User: What chemical problem does this site on the Rossmann domain of yeast mitochondrial ketol-acid reductoisomerase pose for a 65-residue minibinder?

Target: VETVYERADWPREKLLDYFKNDTFALIGYGSQGYGQGLNLRDNGLNVIIGVRKDGASWKAAIEDGWVPGKNLFTVEDAIKRGSYVMNLLSDAAQSETWPAIKPLLTKGKTLYFSHGFSPVFKDLTHVEPPKDLDVILVAPKGSGRTVRSLFKEGRGINSSYAVWNDVTGKAHEKAQALAVAIGSGYVYQT

Starting binder: SEEERRRYYISIFRDGREYYKEQGELGEYVKIMELLMRRALEKGDYLLYRVAKRFYEETVAELNQ

Backbone model:
């Protein structure tokens, strides 16, 4: 069953009100971290970046105006600060970092992915999302550069969403709202 | 069945490869495929290993062109 939602269902003021007490900890600053992160920031939402200090991603984040200690942190520090933990690391990096990430996914946080490769193969990757948190996926249908460029043009990329775990009863709404917040034009459930 | 599992693995590895290719990040796809191959062998899951190896080798060949 496919239900279609639109960015017009979530104007910026509604997004700001809906997420007013939330911090989006965006883990990883590759293609999707770049596109989604800058769109969240441009929407006026409270977004921070978590990446390894001294790496290419850290330097790229600084070039894009993320400020160490203000909205650019290490992975662990970002997770501790976030109410949404958006795991946008590559699958290999997710597997490597998961032992450090999992204990920080405390009650009340929402876990987010943009593709499901690591958790689908959790017996091999060891990335097993907690069963006591909302876990959502929002998958833009394009590269992070396209996610960013369409948003800047006043348009939106098409995205699908899925709910993998819903402990609060609100995970579908969170996924739909966040899909718009990252710059989606049309959003459909898969 | 084993045939259903094979088709499933092919579908997932193909979709995953397209995801990484679209991001310009096939090098990261190679890394995760190496991990899956190694872990599949450790568990004795030779079906998963063989399918993953196919996509791994195809991707490495593409990167070396």
């Amino acid at each position: 069953v496919e239900t279609v939602y639109e960015r017009a269902d979530w104007p910026r003021e509604k997004l700001l009100d809906y997420f007013k007490n939330d911090t989006f900890a965006l883990i990883g600053y590759g293609s999707q971290g770049y596109g989604q992160g800058l769109n969240l920031r441009d929407n006026g939402l409270n977004v921070i970046i978590g990446v390894r200090k001294d790496g290419a991603s850290w330097k790229a984040a600084i070039e894009d105006g993320w400020v160490p200690g203000k909205n650019l942190f290490t992975v662990e520090d970002a997770i501790k600060r976030g109410s949404y933990v958006m795991n946008l690391l590559s699958d290999a990096a997710q597997s490597e970092t998961w032992p450090a990430i999992k204990p920080l996914l405390t009650k009340g946080k929402t876990l987010y992915f943009s593709h499901g490769f690591s958790p689908v193969f959790k017996d091999l990757t060891h990335v097993e999302p907690p069963k006591d948190l909302d876990v959502i996926l929002v998958a833009p249908k394009g590269s992070g550069r396209t996610v960013r460029s369409l948003f800047k043009e006043g348009r939106g990329i098409n995205s699908s969403y899925a709910v993998w775990n819903d402990v609060t009863g609100k995970a579908h709404e969170k996924a739909q709202a966040l899909a718009v917040a990252i710059g989606s034009g049309y959003v459909y459930q898969t | 069945s084993e045939e259903e599992r094979r088709r499933y693995y092919i579908s997932i590895f193909r979709d995953g490869r397209e995801y990484y290719k679209e991001q310009g990040e096939l090098g990261e796809y190679v890394k995760i495929m190496e991990l899956l191959m190694r872990r599949a062998l450790e568990k004795g899951d030779y079906l998963l290993y063989r399918v993953a190896k196919r996509f791994y080798e195809e991707t490495v060949a593409e990167l070396n062109q």

Expert: The surface mixes oily side chains, such as the target's Phe117, Phe121 and Leu124, with polar ones, such as Ser31, Gln32 and Asp91. A binder has to cover the first kind while offering hydrogen bonds to the second. All structures and outcomes here are computed, with no experimental check.

User: Where does L35F stand relative to the starting design?

Expert: Far behind in predicted binding. The binder's Leu35, in helix 2, only grazes the target's Ser95, Leu124 and Thr125. The variant has no reliable placement on the target, so its contacts are unknown. A rigid ring may be too bulky here.

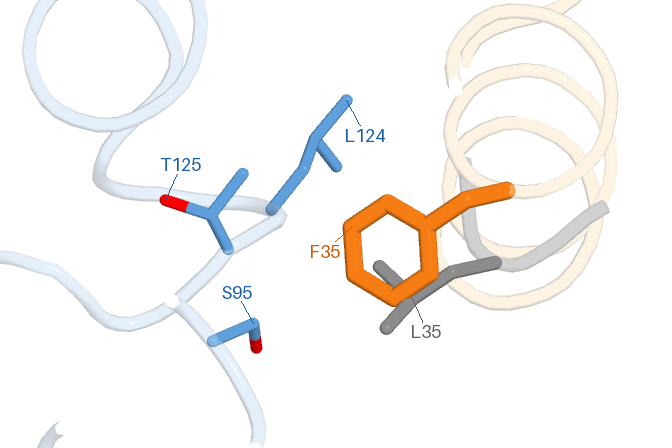
L35F beside the target's Ser95, Leu124 and Thr125, with the old side chain gray, the new one orange and target residues blue. Dashes in these pictures mark polar contacts in a single prediction; the description keeps to bonds found in a majority of the models.

User: How would R39K change engagement with the target?

Expert: It sharply weakens predicted engagement. The binder's Arg39, in helix 2, rests against the target's Leu124 and His126, hydrogen bonding to the former's backbone and to the latter. The lysine variant cannot be positioned confidently. Lysine keeps the charge, so arginine's reach and branched hydrogen-bonding tip probably matter.

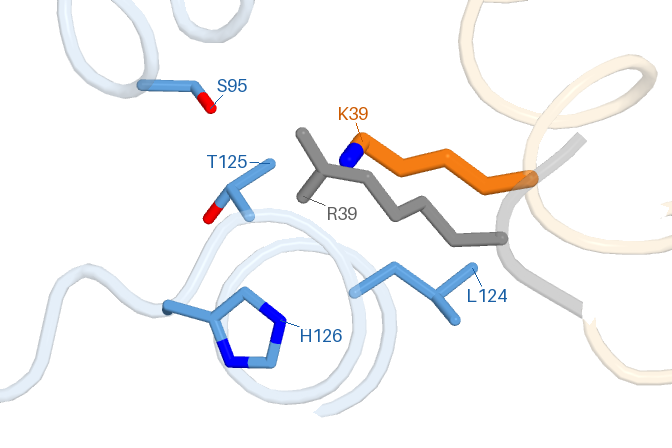
R39K with the target's Ser95, Leu124, Thr125 and His126.

User: Is E28Y+K31R+L48T an upgrade?

Expert: No, it is a large predicted downgrade. In the binder's helix 2, Glu28 hydrogen bonds to the target's Ser90 and Lys31 brushes Ala92, while Leu48 in helix 3 lies against Leu124. No dependable complex emerges. Crowding by tyrosine or lost hydrophobic cover could contribute, but the edits cannot be separated.

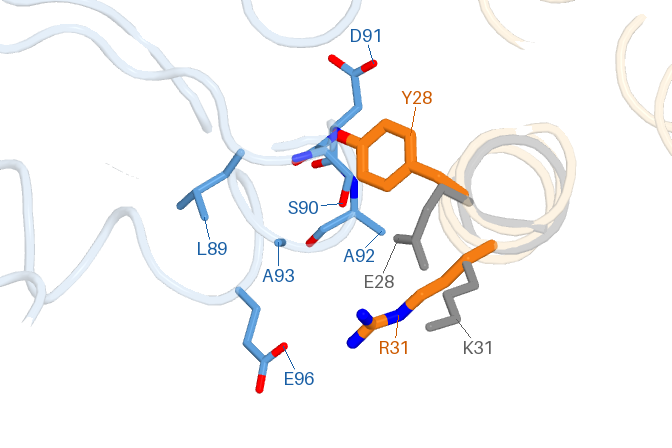
E28Y and K31R, overlaid on the earlier design's pose, near the target's Ser90, Asp91 and Ala92.

User: Is L35R likely to make the binder stickier?

Expert: No, it is predicted to be far less sticky. Leucine's light touch on the target's Ser95, Leu124 and Thr125 again gives way to an uncertain binding arrangement. Arginine and phenylalanine differ chemically but are both larger than leucine, which suggests limited room.

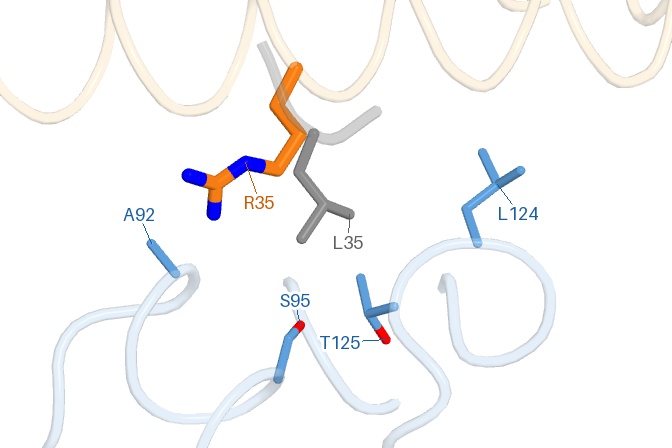
L35R among the target's Ala92, Ser95, Leu124 and Thr125.

User: Is binding preserved with Y19K+Y20D?

Expert: No, predicted binding is greatly reduced. Both binder tyrosines, in helix 1, lean on the target's His115, and Tyr20 also hydrogen bonds to Asp91's side chain and backbone. The variant finds no convincing fit. Both rings disappear, and an aspartate could repel Asp91, though neither edit is tested alone.

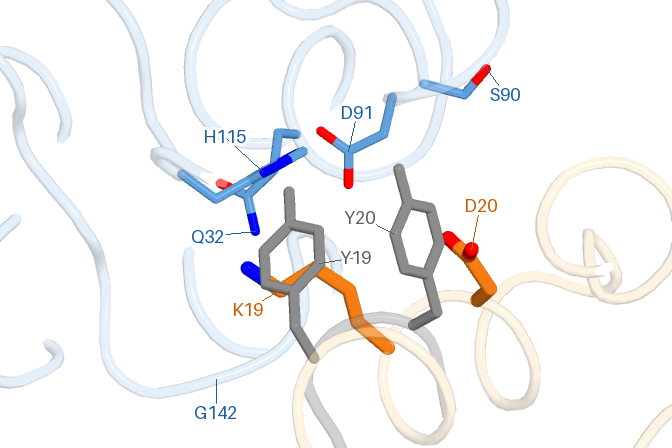
Y19K and Y20D near the target's Asp91 and His115.

User: Does E22M+Q23N+E28D make the binder less effective?

Expert: No, it is predicted to be more effective and becomes the working design. In the binder's helix 1, Glu22 only skims the target's Gly142 and Ser143, whereas Met22 settles against Gly142. Asn23 loses glutamine's contact with Ser143 but keeps the hydrogen bonds to Ser31, Gln32 and the Gly144 backbone. Asp28 still touches Ser90, without glutamate's hydrogen bond. Methionine's packing may help, but the gain belongs to the set.

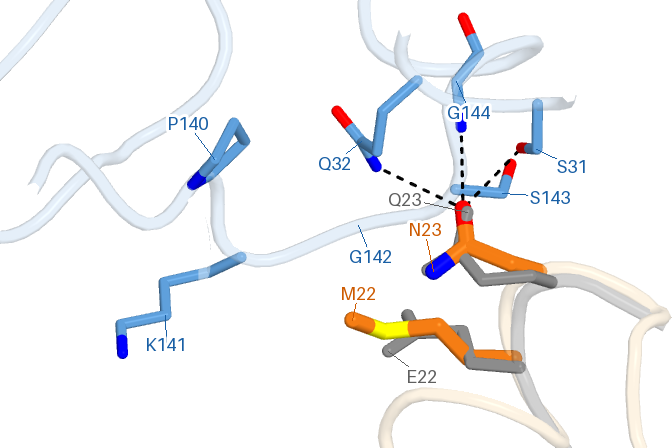
E22M and Q23N beside the target's Ser31, Gln32, Gly142, Ser143 and Gly144.

User: Where does I32F stand against the working design?

Expert: Ahead in predicted binding, so it is carried forward. The binder's Ile32, in helix 2, contacts the target's Asp91 and Phe117. Phenylalanine also reaches Ala92, Ser118 and Thr125, apparently filling spare space. Elsewhere, the binder's Tyr29 meets Phe117 and Arg39 gains a hydrogen bond to Ser95, while Leu36 leaves Phe117 and Arg39 stops packing against His126.

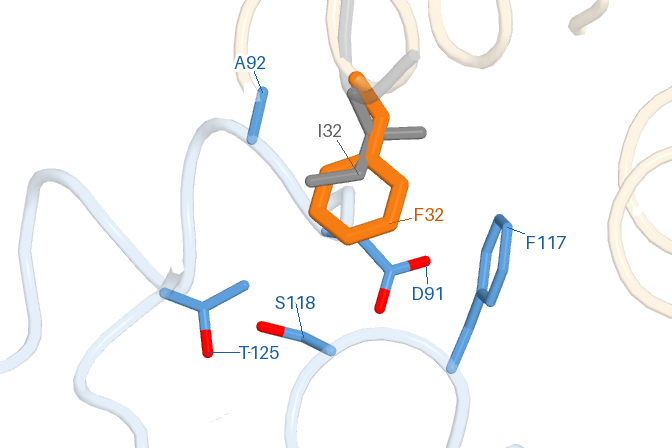
I32F among the target's Asp91, Ala92, Phe117, Ser118 and Thr125.

User: How would Y9V+I12H change engagement?

Expert: It strengthens predicted engagement, and both helix 1 edits join the working design. The binder's Val9 touches the target's Phe121, as tyrosine does. His12 keeps isoleucine's contact with Phe121 but trades Phe117 for Val120. The binder's Lys43 gains a hydrogen bond to the Asp123 backbone, while Leu36 loses Phe121. These exchanges do not clearly explain the gain or assign it to either edit.

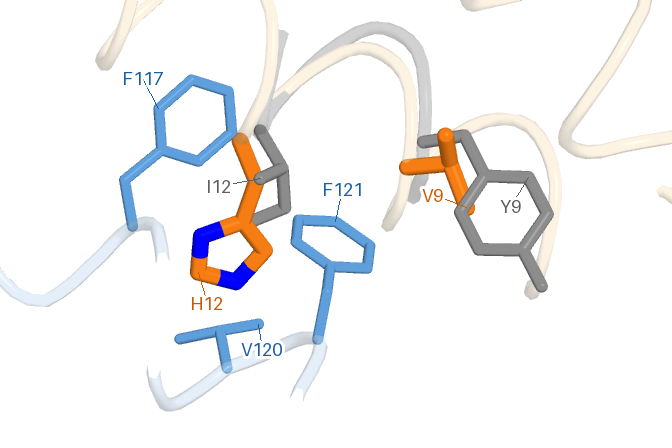
Y9V and I12H with the target's Phe117, Val120 and Phe121.

User: Is N23F+L35Y+L36E an upgrade?

Expert: No, the prediction is a steep downgrade, with no trustworthy placement. Phenylalanine cannot make the side-chain hydrogen bonds that the binder's Asn23 offers around the target's Ser31, Gln32 and Gly144. Tyrosine enlarges Leu35, which now rests on Ala92, and glutamate puts a charge where Leu36 covers Leu124. Any of these could be responsible.

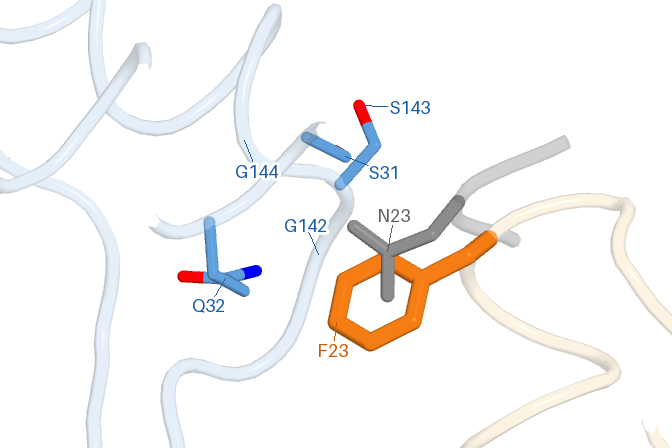
N23F near the target's Ser31, Gln32 and Gly144.

User: Is R39I likely to make the binder stickier?

Expert: No, far less sticky is the prediction. Isoleucine still touches the target's Leu124 but loses arginine's hydrogen bonds to that backbone and to Ser95. The binder's Lys43 also loses its bond to Asp123, and Leu48 parts from Phe121. Hydrophobic contact alone seems insufficient at position 39.

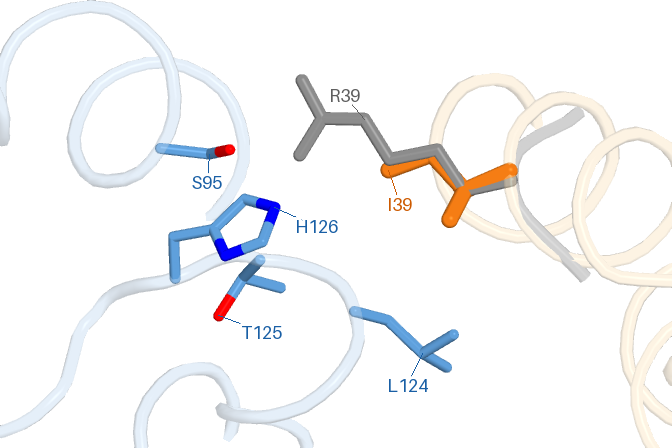
R39I with the target's Ser95, Leu124, Thr125 and His126.

User: Is binding preserved with V9W+R39N?

Expert: No, it falls heavily in the prediction. The binder's Trp9 contacts the target's Phe121 as valine does. Asn39 keeps the packing and backbone hydrogen bond at Leu124 but misses Ser95. The binder's Met33 also leaves Phe117, and Leu48 leaves Phe121. Asparagine may be too short, although tryptophan could share the blame.

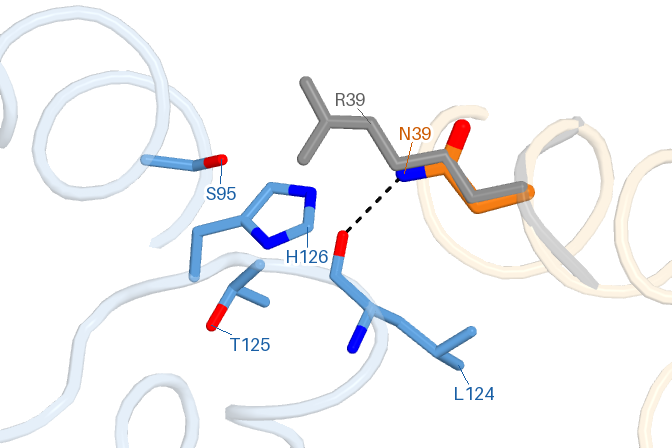
R39N near the target's Ser95 and Leu124.

User: Does F13Y+K43W make the binder less effective?

Expert: Yes, it is predicted to be much less effective. The binder's Phe13, in helix 1, nestles against the target's Phe117 and Phe121. Lys43, in helix 2, lies along Leu124 and bonds to the Asp123 backbone. The variant's position is unresolved. A hydroxyl in an oily patch or the loss of lysine's flexible donor might explain this.

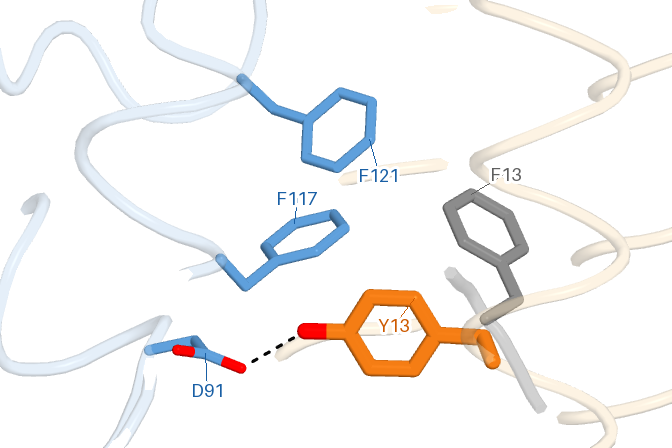
F13Y beside the target's Asp91, Phe117 and Phe121.

User: Where does F13M stand against the working design?

Expert: About level in predicted binding, so Phe13 stays. Methionine keeps the contacts with the target's Phe117 and Phe121, while the binder's Tyr20 picks up Phe117 and Leu36 regains Phe121. A flexible hydrophobic chain apparently serves about as well as the ring.

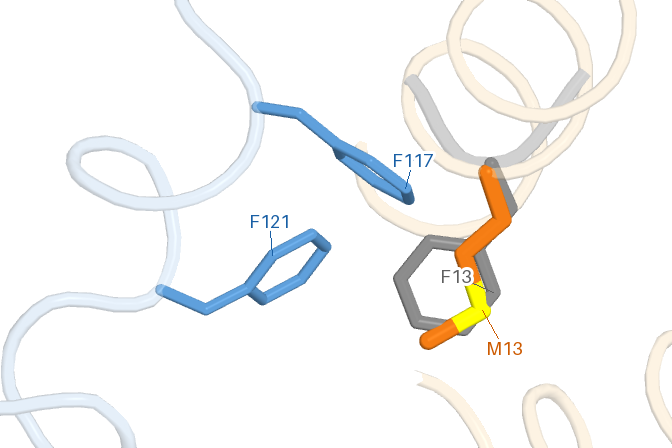
F13M with the target's Phe117 and Phe121.

User: How would Y29F change engagement?

Expert: It leaves predicted engagement essentially unchanged and is not adopted. Either ring at this position in the binder's helix 2 lies against the target's Phe117, so the hydroxyl seems to add little.

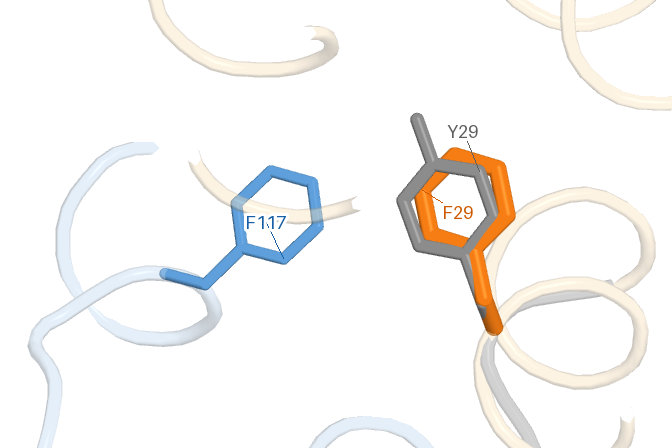
Y29F beside the target's Phe117.

User: Is F13Y+R39M an upgrade?

Expert: No, it is a major predicted downgrade. The binder's Tyr13 retains the target's Phe117 and Phe121. Met39 touches Leu124 and Thr125 but loses arginine's hydrogen bonds. Packing also disappears between the binder's Tyr20 and His115, Phe32 and Ser118, and Leu48 and Phe121. The result fits the other arginine replacements, but F13Y is never tested alone and may contribute.

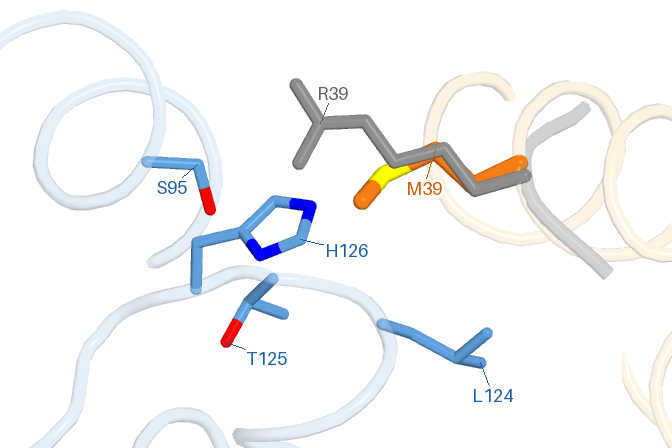
R39M with the target's Ser95, Leu124, Thr125 and His126.

User: Which design is best overall, and what does this target want?

Expert: The best carries Y9V+I12H+E22M+Q23N+E28D+I32F. It is predicted to bind far better than the start, with a confidently modelled interface.

Final binder: SEEERRRYVISHFRDGREYYKMNGELGDYVKFMELLMRRALEKGDYLLYRVAKRFYEETVAELNQ

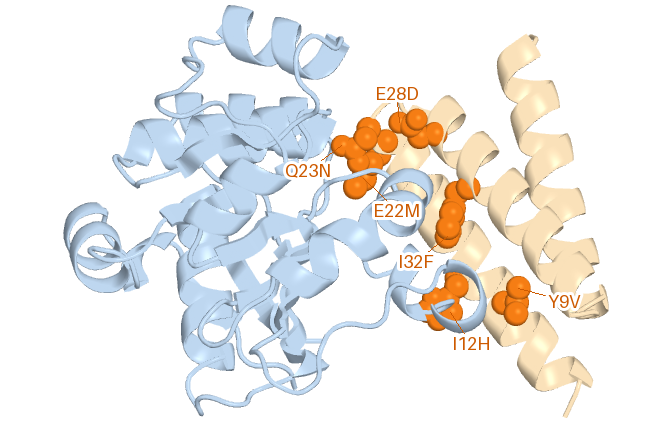
The whole final complex, with the target pale blue, the binder pale orange and side chains that differ from the start as orange spheres.

The predictions favor hydrophobic cover for the target's Phe117, Phe121 and Leu124. That means phenylalanine at binder position 32, phenylalanine or methionine at 13, and tyrosine or phenylalanine at 29, supported by Met33, Leu36 and Leu48. Val9 with His12 is favored as a pair, and Met22, Asn23 and Asp28 as a group.

Around that patch, they favor hydrogen-bonding side chains. The clearest case is the binder's Arg39, which reaches the target's Ser95 and Leu124 backbone. The modelled interface also pairs the binder's Tyr20 with Asp91, Asn23 with Ser31, Gln32 and Gly144, and Lys43 with the Asp123 backbone.

They argue against replacing Arg39, even with lysine, and against enlarging Leu35. Removing the binder's tyrosines at 19 and 20, or putting bulky rings at 23, 28 or 43, also looks unfavorable, though that evidence comes only from combined edits.